# Antibody replacements against ribose 5-phosphate isomerase B

The target is ribose 5-phosphate isomerase B/allose 6-phosphate isomerase from Bacillota.

Target sequence: MTIGLASDHRGYKAKKFLKDSLYKYDVIDYGTDTENSVDFPIYAKKLGTAIQNGEVDLGIAICGTGIGMSITLNKMKGVYCAKVSNESEAILCKAHNDANCIAMSEELDEDLMLDIVDKFINTPFTNVSKYIRRNDMIKELEK

Starting antibody Fv, with heavy (HC) and light (LC) chains each numbered sequentially: VH: QVQLQESGPELVKPGASVKISCKASGYTFAYYYMSWVKQSNGKSLEWIGIIYPLVEDTNYNQKFKGKATLTVDQASSTAYMQLNSLTSEDSAVYYCVREISLLSQKGYWGQGTTLTVSS VL: DIVLTQSPSSIYASLGERVTLTCKASQDVSIFLNWFQQKPGKSPKTLIYRVSKLFDGVPSRFSGGGSGQDYSLTISSLEFEDIGIYYCLQSFSDDITFGGGTRLEIK

Backbone model:
Amino acid sequence: MTIGLASDHRGYKAKKFLKDSLYKYDVIDYGTDTENSVDFPIYAKKLGTAIQNGEVDLGIAICGTGIGMSITLNKMKGVYCAKVSNESEAILCKAHNDANCIAMSEELDEDLMLDIVDKFINTPFTNVSKYIRRNDMIKELEK
Amino acid sequence: QVQLQESGPELVKPGASVKISCKASGYTFAYYYMSWVKQSNGKSLEWIGIIYPLVEDTNYNQKFKGKATLTVDQASSTAYMQLNSLTSEDSAVYYCVREISLLSQKGYWGQGTTLTVSS
Amino acid sequence: DIVLTQSPSSIYASLGERVTLTCKASQDVSIFLNWFQQKPGKSPKTLIYRVSKLFDGVPSRFSGGGSGQDYSLTISSLEFEDIGIYYCLQSFSDDITFGGGTRLEIK
């Protein structure tokens, strides 16, 4: 499994922490590489493109609140990003919606970020027919 | 409140099998890992394996492959460990532990199940 | 497997003393180091996770630290209820491993 990471300058430190903690996975860091001010949509687009091309299986994006990353990523066809702030949201976005990306605030505690990421990576889609049907309806919006 | 209640003490003969249970309450059982740990001689600890109840995926310590089988019953919020081909070396206290894994380190421990294998 | 070596194997200390236990890993285990306590006749209870984070309900006299291969647990002022065996564990590798324990007794 390959995991893509992206952040703006505010998420830089949190992204580096996650990269170091995820040593057992194949991790690709799409930037930013600086704590100097940058435009988050640049890095959201890099991550979203990597998801679209199959370069990564899952994406994790971090910015100040996670909101801008989530909005940008969800504009990209085939990218289904959940803005999450706890373990339950990480579980449910995968179990019910087969999300391939999450977005988080850099202000979350590092311990909580690890719990979120663990559940996001390791929770599969449940393949329940109602969730399949509803997720297919979401995909139809892109056509 | 997370609570893990293990089954009572077992006295069994060599060569038999035993199934130890761990009933969970106070959380959504399917969403959280369950590990099992062996404590020998009141001190020596060994991790046996882990199960993710939602999908029943398991990972075992190499030493316990073929010895232990981890399962769950999601409807009853209960984890199970079956130990096969018992010997005196299997005599130990066995714990279920919620949420000890690579990234998830907030272990909640059951009270333990004492297994005695005696001829 | 990653080997965790705890020292000392036993500590005899007076009430109110500062006590430090060590856990040395055979390789870098990063933040994936936990401590738990087993009081006599009781099941284990988690004290510290991710090196330095206090588990819920654990008194603030307990603290954890370290990095790389060298980790410690400190009790700032020893109390009677602290008697027991203290274990470290690592979850850095796919196979979780435990230290041999440090027994803590009151003089």
């Amino acid at each position: 499994m390959t995991i893509g990471l992206a952040s703006d300058h505010r998420g830089y430190k949190a992204k580096k922490f996650l990269k170091d903690s995820l040593y057992k996975y194949d991790v690709i860091d799409y930037g930013t590489d600086t704590e100097n001010s940058v435009d988050f949509p640049i890095y959201a687009k890099k991550l979203g493109t990597a998801i679209q091309n199959g370069e990564v299986d899952l994406g994790i994006a971090i910015c100040g609140t996670g909101i801008g990353m989530s909005i940008t990523l969800n504009k990209m066809k085939g990218v289904y990003c959940a803005k999450v702030s706890n373990e339950s949201e990480a579980i449910l976005c995968k179990a019910h919606n087969d999300a391939n990306c999450i977005a988080m605030s850099e202000e979350l505690d590092e311990d909580l970020m690890l719990d979120i990421v663990d559940k996001f990576i390791n929770t599969p889609f449940t393949n329940v027919s109602k969730y399949i049907r509803r997720n297919d309806m979401i995909k139809e919006l892109e056509k | 409140q997370v609570q893990l209640q293990e089954s009572g003490p077992e006295l069994v003969k060599p060569g038999a099998s035993v199934k130890i249970s761990c009933k969970a309450s106070g959380y959504t059982f399917a969403y959280y890992y369950m590990s099992w740990v062996k404590q020998s001689n009141g001190k020596s600890l060994e991790w046996i394996g882990i199960i993710y109840p939602l999908v029943e995926d398991t990972n075992y310590n190499q030493k316990f492959k073929g010895k232990a089988t981890l399962t769950v019953d999601q409807a009853s919020s209960t984890a199970y460990m079956q130990l096969n081909s018992l010997t005196s070396e299997d005599s130990a206290v066995y714990y279920c532990v919620r949420e000890i894994s690579l990234l998830s380190q907030k272990g909640y421990w059951g009270q333990g199940t004492t297994l005695t294998v005696s001829s | 497997d990653i080997v965790l070596t705890q020292s000392p194997s036993s500590i005899y200390a007076s009430l109110g003393e500062r006590v430090t236990l060590t856990c040395k890993a055979s390789q870098d285990v990063s933040i994936f180091l936990n401590w738990f306590q087993q009081k006599p006749g009781k099941s284990p209870k988690t004290l510290i996770y991710r090196v330095s984070k206090l588990f819920d309900g654990v008194p603030s006299r307990f603290s954890g630290g370290g990095s790389g291969q060298d980790y410690s647990l400190t009790i700032s002022s020893l109390e009677f209820e602290d008697i027991g065996i203290y274990y470290c564990l690592q979850s850095f590798s796919d196979d979780i491993t435990f230290g041999g324990g440090t027994r803590l007794e009151i003089k």

All structures and binding outcomes here were predicted by computation, and none came from experiment.

## Candidate 1: HC Y31V, HC K106E, LC Y49R

In the starting antibody, the initial lead, HC Tyr31 rested against target Ile91 and Leu92 and made a backbone hydrogen bond with Lys119. HC Lys106 formed a salt bridge with target Asp115, and LC Tyr49 hydrogen-bonded to target Asp111.

The candidate ranked far lower than the lead. It could not be placed reliably on the target. Shrinking an aromatic side chain and reversing a charge beside an aspartate could both have hurt.

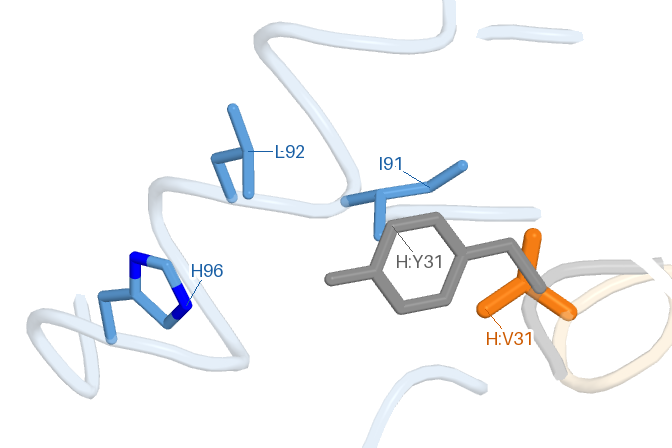
HC Y31V near target Ile91, Leu92 and His96, with the old side chain gray, the new one orange and the target's residues blue. Dashes in these pictures mark polar contacts in a single prediction; a bond that most other predictions lack is treated as absent in the text.

## Candidate 2: HC Y33S, HC S101R, LC Y49F

HC Tyr33 and LC Tyr49 lay against and hydrogen-bonded to target Asp118 and Asp111, respectively. HC Ser101 only grazed Asp118.

This combination was expected to be a much weaker binder. The antibody shifted, HC Ser33 and LC Phe49 made no lasting contact, and HC Arg101 sat near the likewise positive target Lys24. Lost tyrosine hydrogen bonds and charge repulsion were plausible causes.

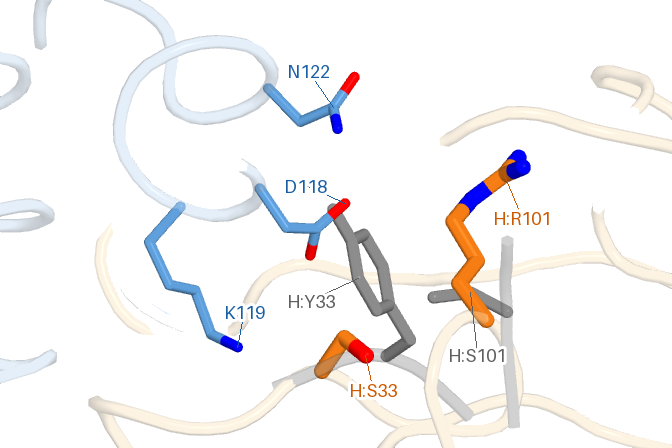
HC S101R and HC Y33S with target Asp118, Lys119 and Asn122.

## Candidate 3: HC Y31V, LC F32Y, LC F92N

HC Tyr31 covered target Ile91 and Leu92. LC Phe32 and Phe92 both leaned on target Tyr23, with Phe92 adding a backbone hydrogen bond.

The result scored far below the current lead. Its position on the target was too uncertain to assign contacts. Removing rings from separate hydrophobic patches may have been costly. HC Y31V had now appeared in two large drops, though never alone.

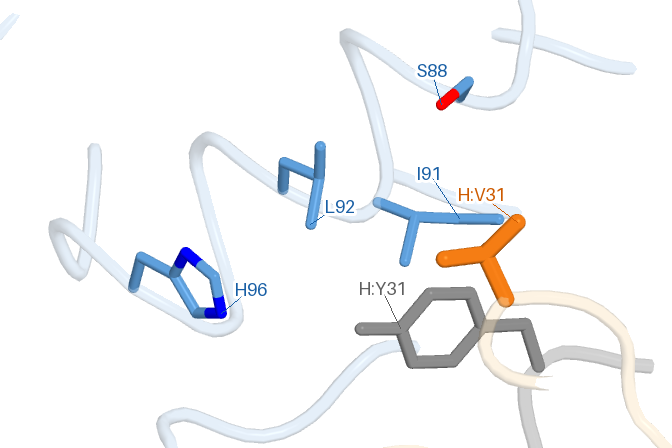
HC Y31V with target Ser88, Ile91, Leu92 and His96.

## Candidate 4: HC I100V, HC S104L, LC F55M

In CDR-H3, HC Ser104 brushed target Asp115 and Asp118. Neither HC Ile100 nor LC Phe55 touched the target consistently.

The candidate ranked higher and became the current lead, carrying all three replacements forward. HC Leu104 settled against target Asp111 and Leu114, while HC Val100 met Asp115 and made a backbone hydrogen bond with Lys119. LC Met55 made no steady contact. HC Lys106 switched its salt bridge from target Asp115 to Asp111, and LC Arg50 gained one with Glu110. A closer fit of CDR-H3 along this helix probably helped, although no replacement was isolated.

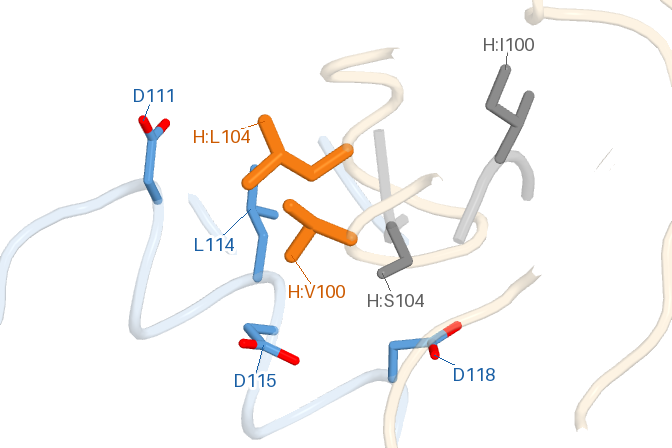
HC S104L and HC I100V with target Asp111, Leu114, Asp115 and Asp118.

## Candidate 5: HC L102V, HC L103S, HC K106L

HC Leu102 contacted target Asp118, partly through a backbone hydrogen bond. HC Leu103 lay across target Leu114 and Asp118, and HC Lys106 paired with Asp111.

A much weaker binder was predicted. HC Val102 touched target Leu114 and Asp118, and HC Ser103 hydrogen-bonded to Asp111, but HC Leu106 made no stable contact. HC Val100 also lost its hold on target Asp115 and Lys119. The new interactions apparently could not make up for reduced hydrophobic cover and a lost charge.

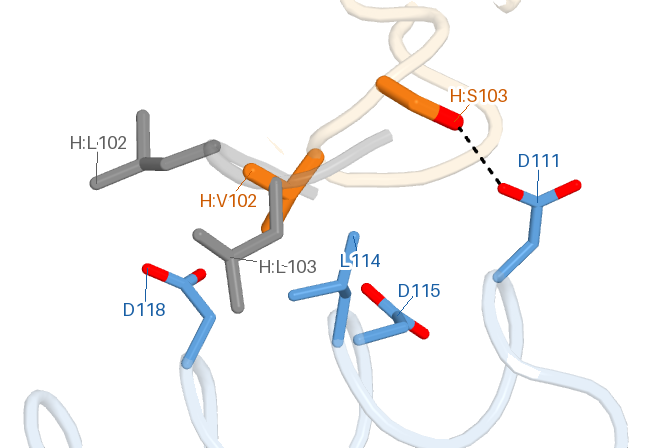
HC L103S and HC L102V with target Asp111, Leu114, Asp115 and Asp118, the old binder overlaid on the new pose.

## Candidate 6: HC Y31H, HC Y33E, LC F92Y

HC Tyr31 sat against target Ser88 and Ile91. HC Tyr33 touched target Lys119 and hydrogen-bonded to Asp118, while LC Phe92 rested on target Tyr23.

These replacements scored below the current lead. HC His31 kept the old contacts and added a hydrogen bond to target Glu87, and LC Tyr92 stayed on Tyr23. HC Glu33 disengaged, making it the likeliest liability, since a carboxylate is a poor partner for an aspartate.

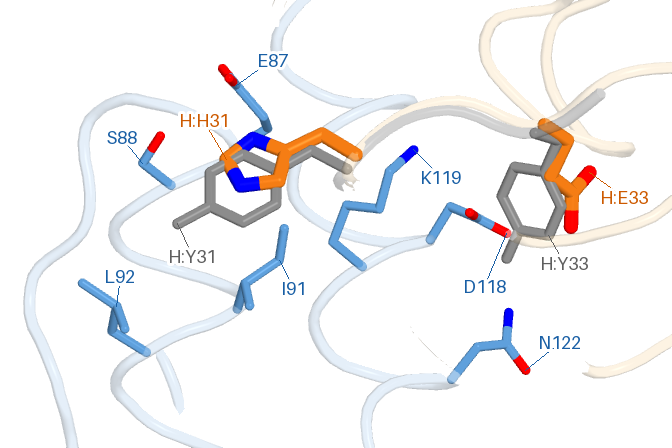
HC Y31H and HC Y33E with target Glu87, Ser88, Ile91, Asp118 and Lys119.

## Candidate 7: HC Y32R, HC Y52D, LC Y49V

HC Tyr32 hydrogen-bonded to target Glu87, HC Tyr52 to Thr123, and LC Tyr49 to Asp111. HC Tyr52 also lay against target Lys119.

The ranking fell far below the current lead's. HC Arg32 formed a salt bridge with target Glu87, but HC Asp52 lost contact and LC Val49 only skimmed Asp111. The shorter side chains probably lacked the reach of the tyrosines.

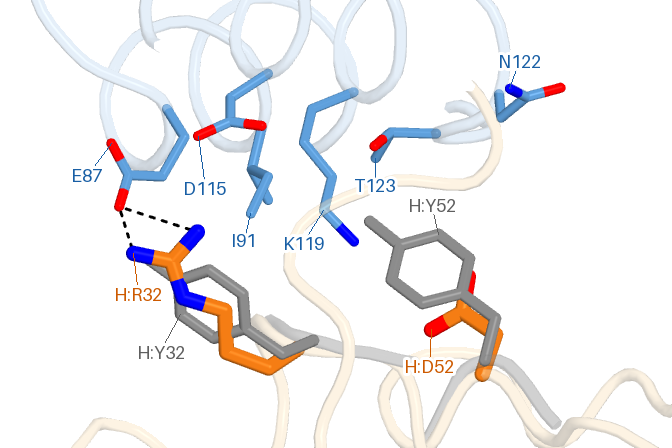
HC Y32R and HC Y52D with target Glu87, Lys119, Asn122 and Thr123.

## Candidate 8: LC R50E

LC Arg50, in CDR-L2, formed salt bridges with target Glu110 and Asp111.

With this replacement alone, the antibody was expected to be a far weaker binder. No dependable binding arrangement emerged. Putting a negative charge opposite this acidic patch probably turned attraction into repulsion.

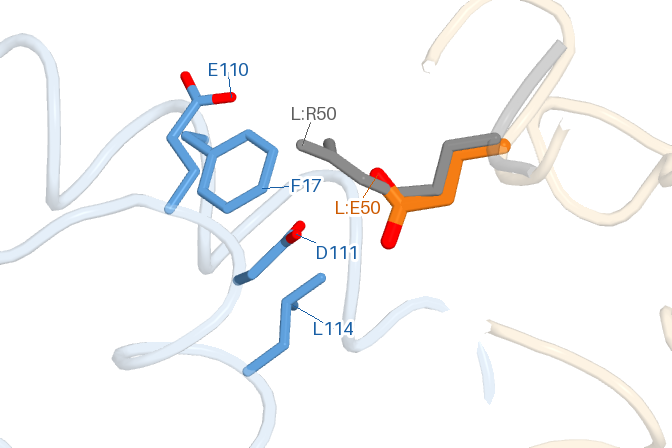
LC R50E with target Phe17, Glu110, Asp111 and Leu114, the variant overlaid on the earlier design's pose.

## Candidate 9: HC V55I

HC Val55, in CDR-H2, touched Pro124 in a target loop.

The candidate ranked about level with the current lead and was not kept. HC Ile55 made the same contact, suggesting that the extra carbon fitted but found nothing more to cover.

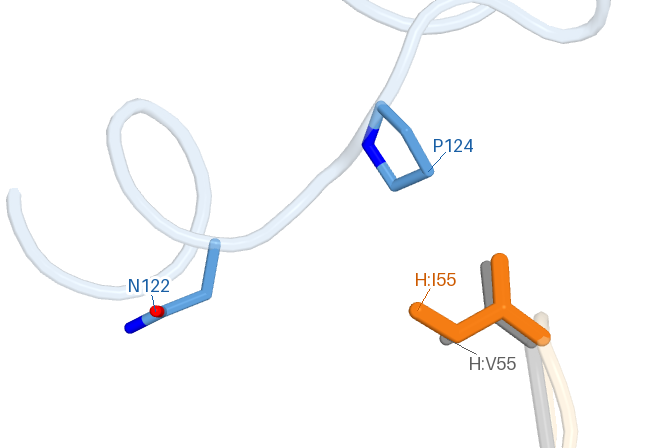
HC V55I with target Asn122 and Pro124.

## Candidate 10: HC Y31F, HC V100I, LC S93G

HC Tyr31 contacted target Ser88 and Ile91, and HC Val100 contacted Asp115. Each made a backbone hydrogen bond with target Lys119. LC Ser93 lightly touched target Tyr23 and Lys24.

Predicted binding was essentially unchanged, so the current lead stayed. HC Phe31 and Ile100 preserved those contacts, suggesting that neither the hydroxyl at 31 nor valine at 100 was essential. LC Gly93 gained a backbone hydrogen bond with target Lys24, while LC Asp94 lost its salt bridge there, perhaps an even trade.

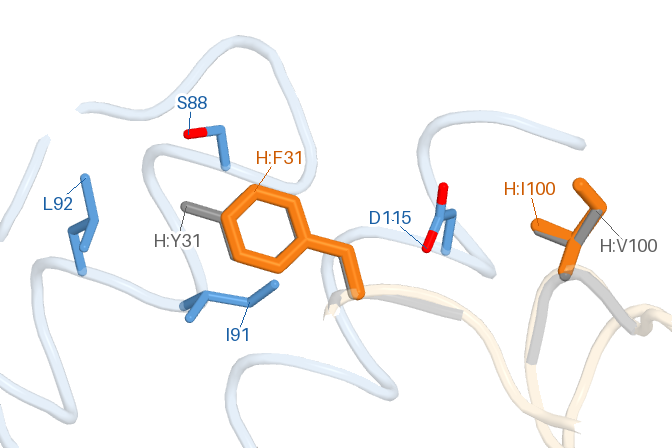
HC Y31F and HC V100I with target Ser88, Ile91, Leu92 and Asp115.

## Candidate 11: HC S101T, LC S93P, LC D94Y

HC Ser101 lay against target Asp118. In CDR-L3, LC Ser93 grazed target Tyr23 and Lys24, and LC Asp94 formed a salt bridge with Lys24.

This candidate ranked lower than the current lead. HC Thr101 added a hydrogen bond to target Asp115, but HC Val100 lost contact with that residue. LC Pro93 and Tyr94 scarcely reached target Tyr25 and Asn122, respectively. The missing salt bridge and a loop stiffened by proline may both have contributed.

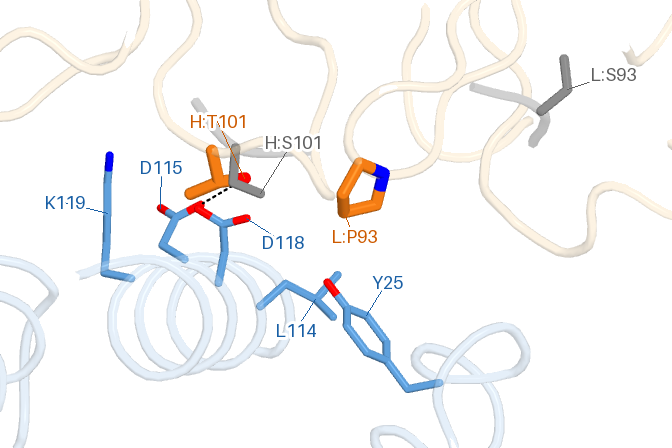
HC S101T and LC S93P with target Tyr25, Asp115 and Asp118.

## Candidate 12: LC F92Y

LC Phe92 rested against target Tyr23 and made a backbone hydrogen bond with it.

The replacement scored on a par with the current lead and was set aside. LC Tyr92 retained both interactions, so either ring seemed adequate. This pointed to the HC replacements as the source of candidate 6's decline.

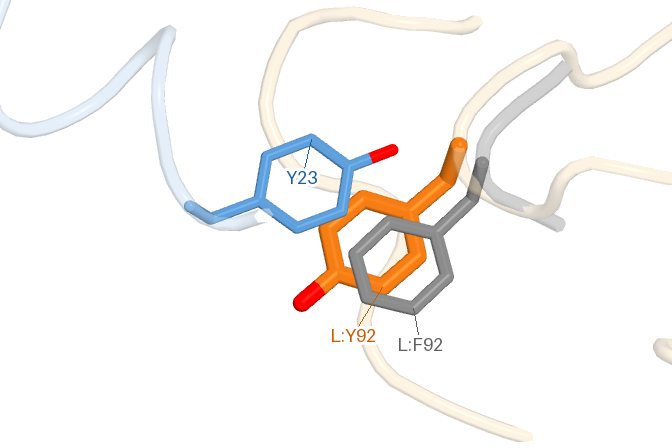
LC F92Y with target Tyr23.

## Candidate 13: HC P53I

HC Pro53, in CDR-H2, had no sustained contact with the target.

The candidate was expected to be a stronger binder and became the current lead. HC Ile53 made no sustained contact either. Neighboring HC Tyr52 gained contact with target Asn122, while HC Tyr32 lost its hydrogen bond to Glu87 and HC Tyr33 its contact with Lys119. Removing proline may have let the loop settle differently, but the contacts did not explain the gain: the same Asn122 contact had appeared in candidate 12 without benefit.

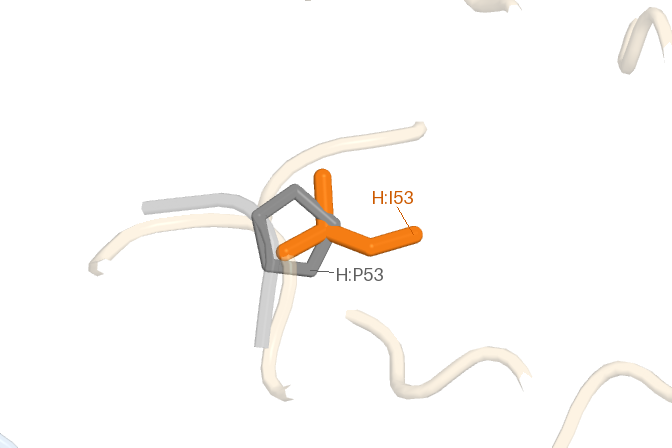
HC P53I, with no target residue close enough to be drawn.

## Candidate 14: LC R50Y

LC Arg50 lay against target Phe17 while keeping its salt bridges with Glu110 and Asp111.

Tyrosine here scored far below the current lead. LC Tyr50 contacted target Phe17 and Leu114 and hydrogen-bonded to Ser21, but could not replace the salt bridges. Since both a neutral and an acidic replacement fared poorly, the positive charge appeared to matter.

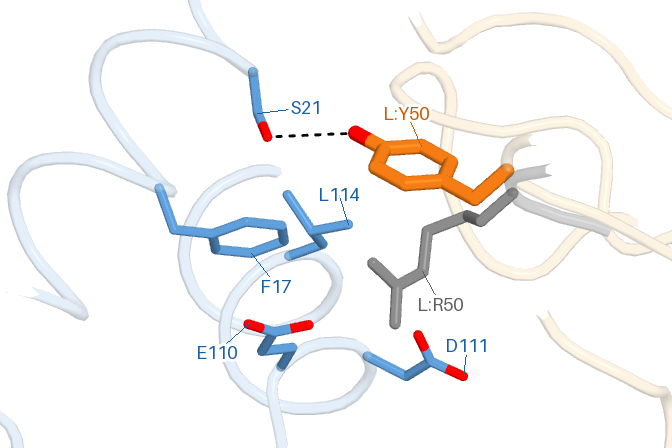
LC R50Y with target Phe17, Ser21, Glu110, Asp111 and Leu114.

## Candidate 15: HC Y52Q

HC Tyr52 spanned target Lys119 and Asn122 and hydrogen-bonded to Thr123.

The prediction was for a weaker binder, and the current lead stood. HC Gln52 only brushed target Asn122. Like aspartate earlier, it was polar but probably lacked the ring's breadth and reach.

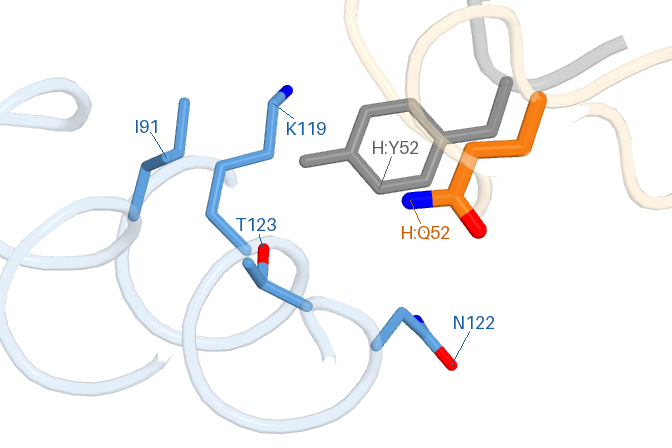
HC Y52Q with target Ile91, Lys119, Asn122 and Thr123.

## Candidate 16: HC L102I

HC Leu102 made a backbone hydrogen bond with target Asp118.

The ranking hardly moved, and leucine was retained. HC Ile102 kept the bond, as might be expected for an interaction that does not use the binder's side chain.

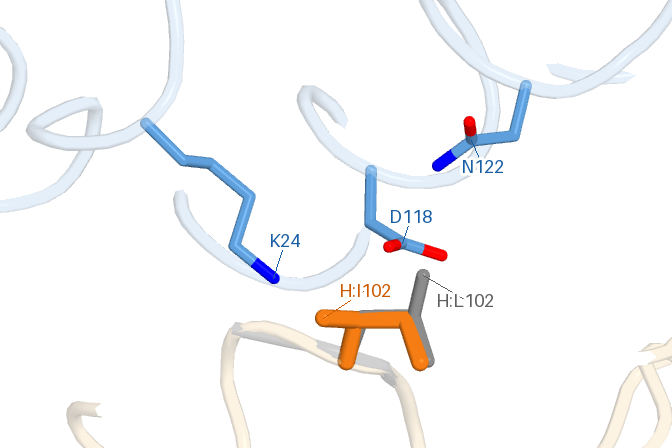
HC L102I with target Lys24, Asp118 and Asn122.

## The final design

Candidate 13 was the best overall, carrying HC P53I, HC I100V, HC S104L and LC F55M. It ranked far higher than the starting antibody, with a confidently predicted interface.

Final sequence: VH: QVQLQESGPELVKPGASVKISCKASGYTFAYYYMSWVKQSNGKSLEWIGIIYILVEDTNYNQKFKGKATLTVDQASSTAYMQLNSLTSEDSAVYYCVREVSLLLQKGYWGQGTTLTVSS VL: DIVLTQSPSSIYASLGERVTLTCKASQDVSIFLNWFQQKPGKSPKTLIYRVSKLMDGVPSRFSGGGSGQDYSLTISSLEFEDIGIYYCLQSFSDDITFGGGTRLEIK

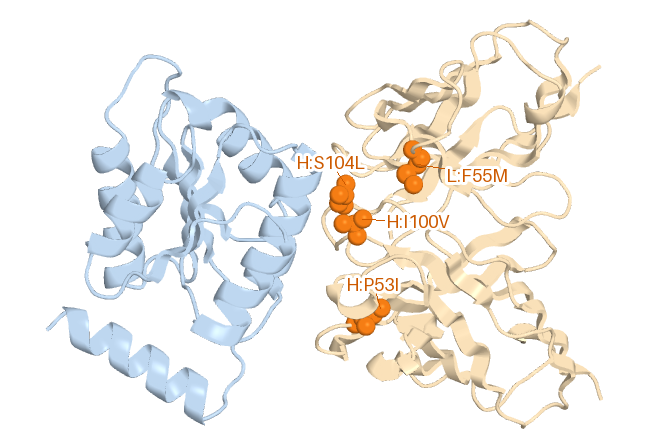
The whole final complex, with the target pale blue, the binder pale orange and side chains that differ from the start as orange spheres.

## What this target wants from a binder

The predictions favored a positive charge at LC 50, facing target Glu110 and Asp111, and tyrosine at HC 52, reaching Lys119, Asn122 and Thr123. Replacements made alone at these positions lowered the ranking. Isoleucine was favored over proline at HC 53, apparently indirectly.

Evidence from combined replacements favored leucines at HC 103 and 104 over target Leu114, with HC Tyr33, LC Tyr49 and HC Lys106 meeting the aspartates of the same helix. It also supported aromatic rings at HC 31 against target Ile91 and at LC 32 and 92 against Tyr23. Similar side chains were tolerated at HC 31, 55, 100 and 102 and at LC 92.

The predictions argued against shrinking the contacting aromatics, placing acids opposite the acidic helix, or trading the LC Arg50 salt bridges for neutral contacts.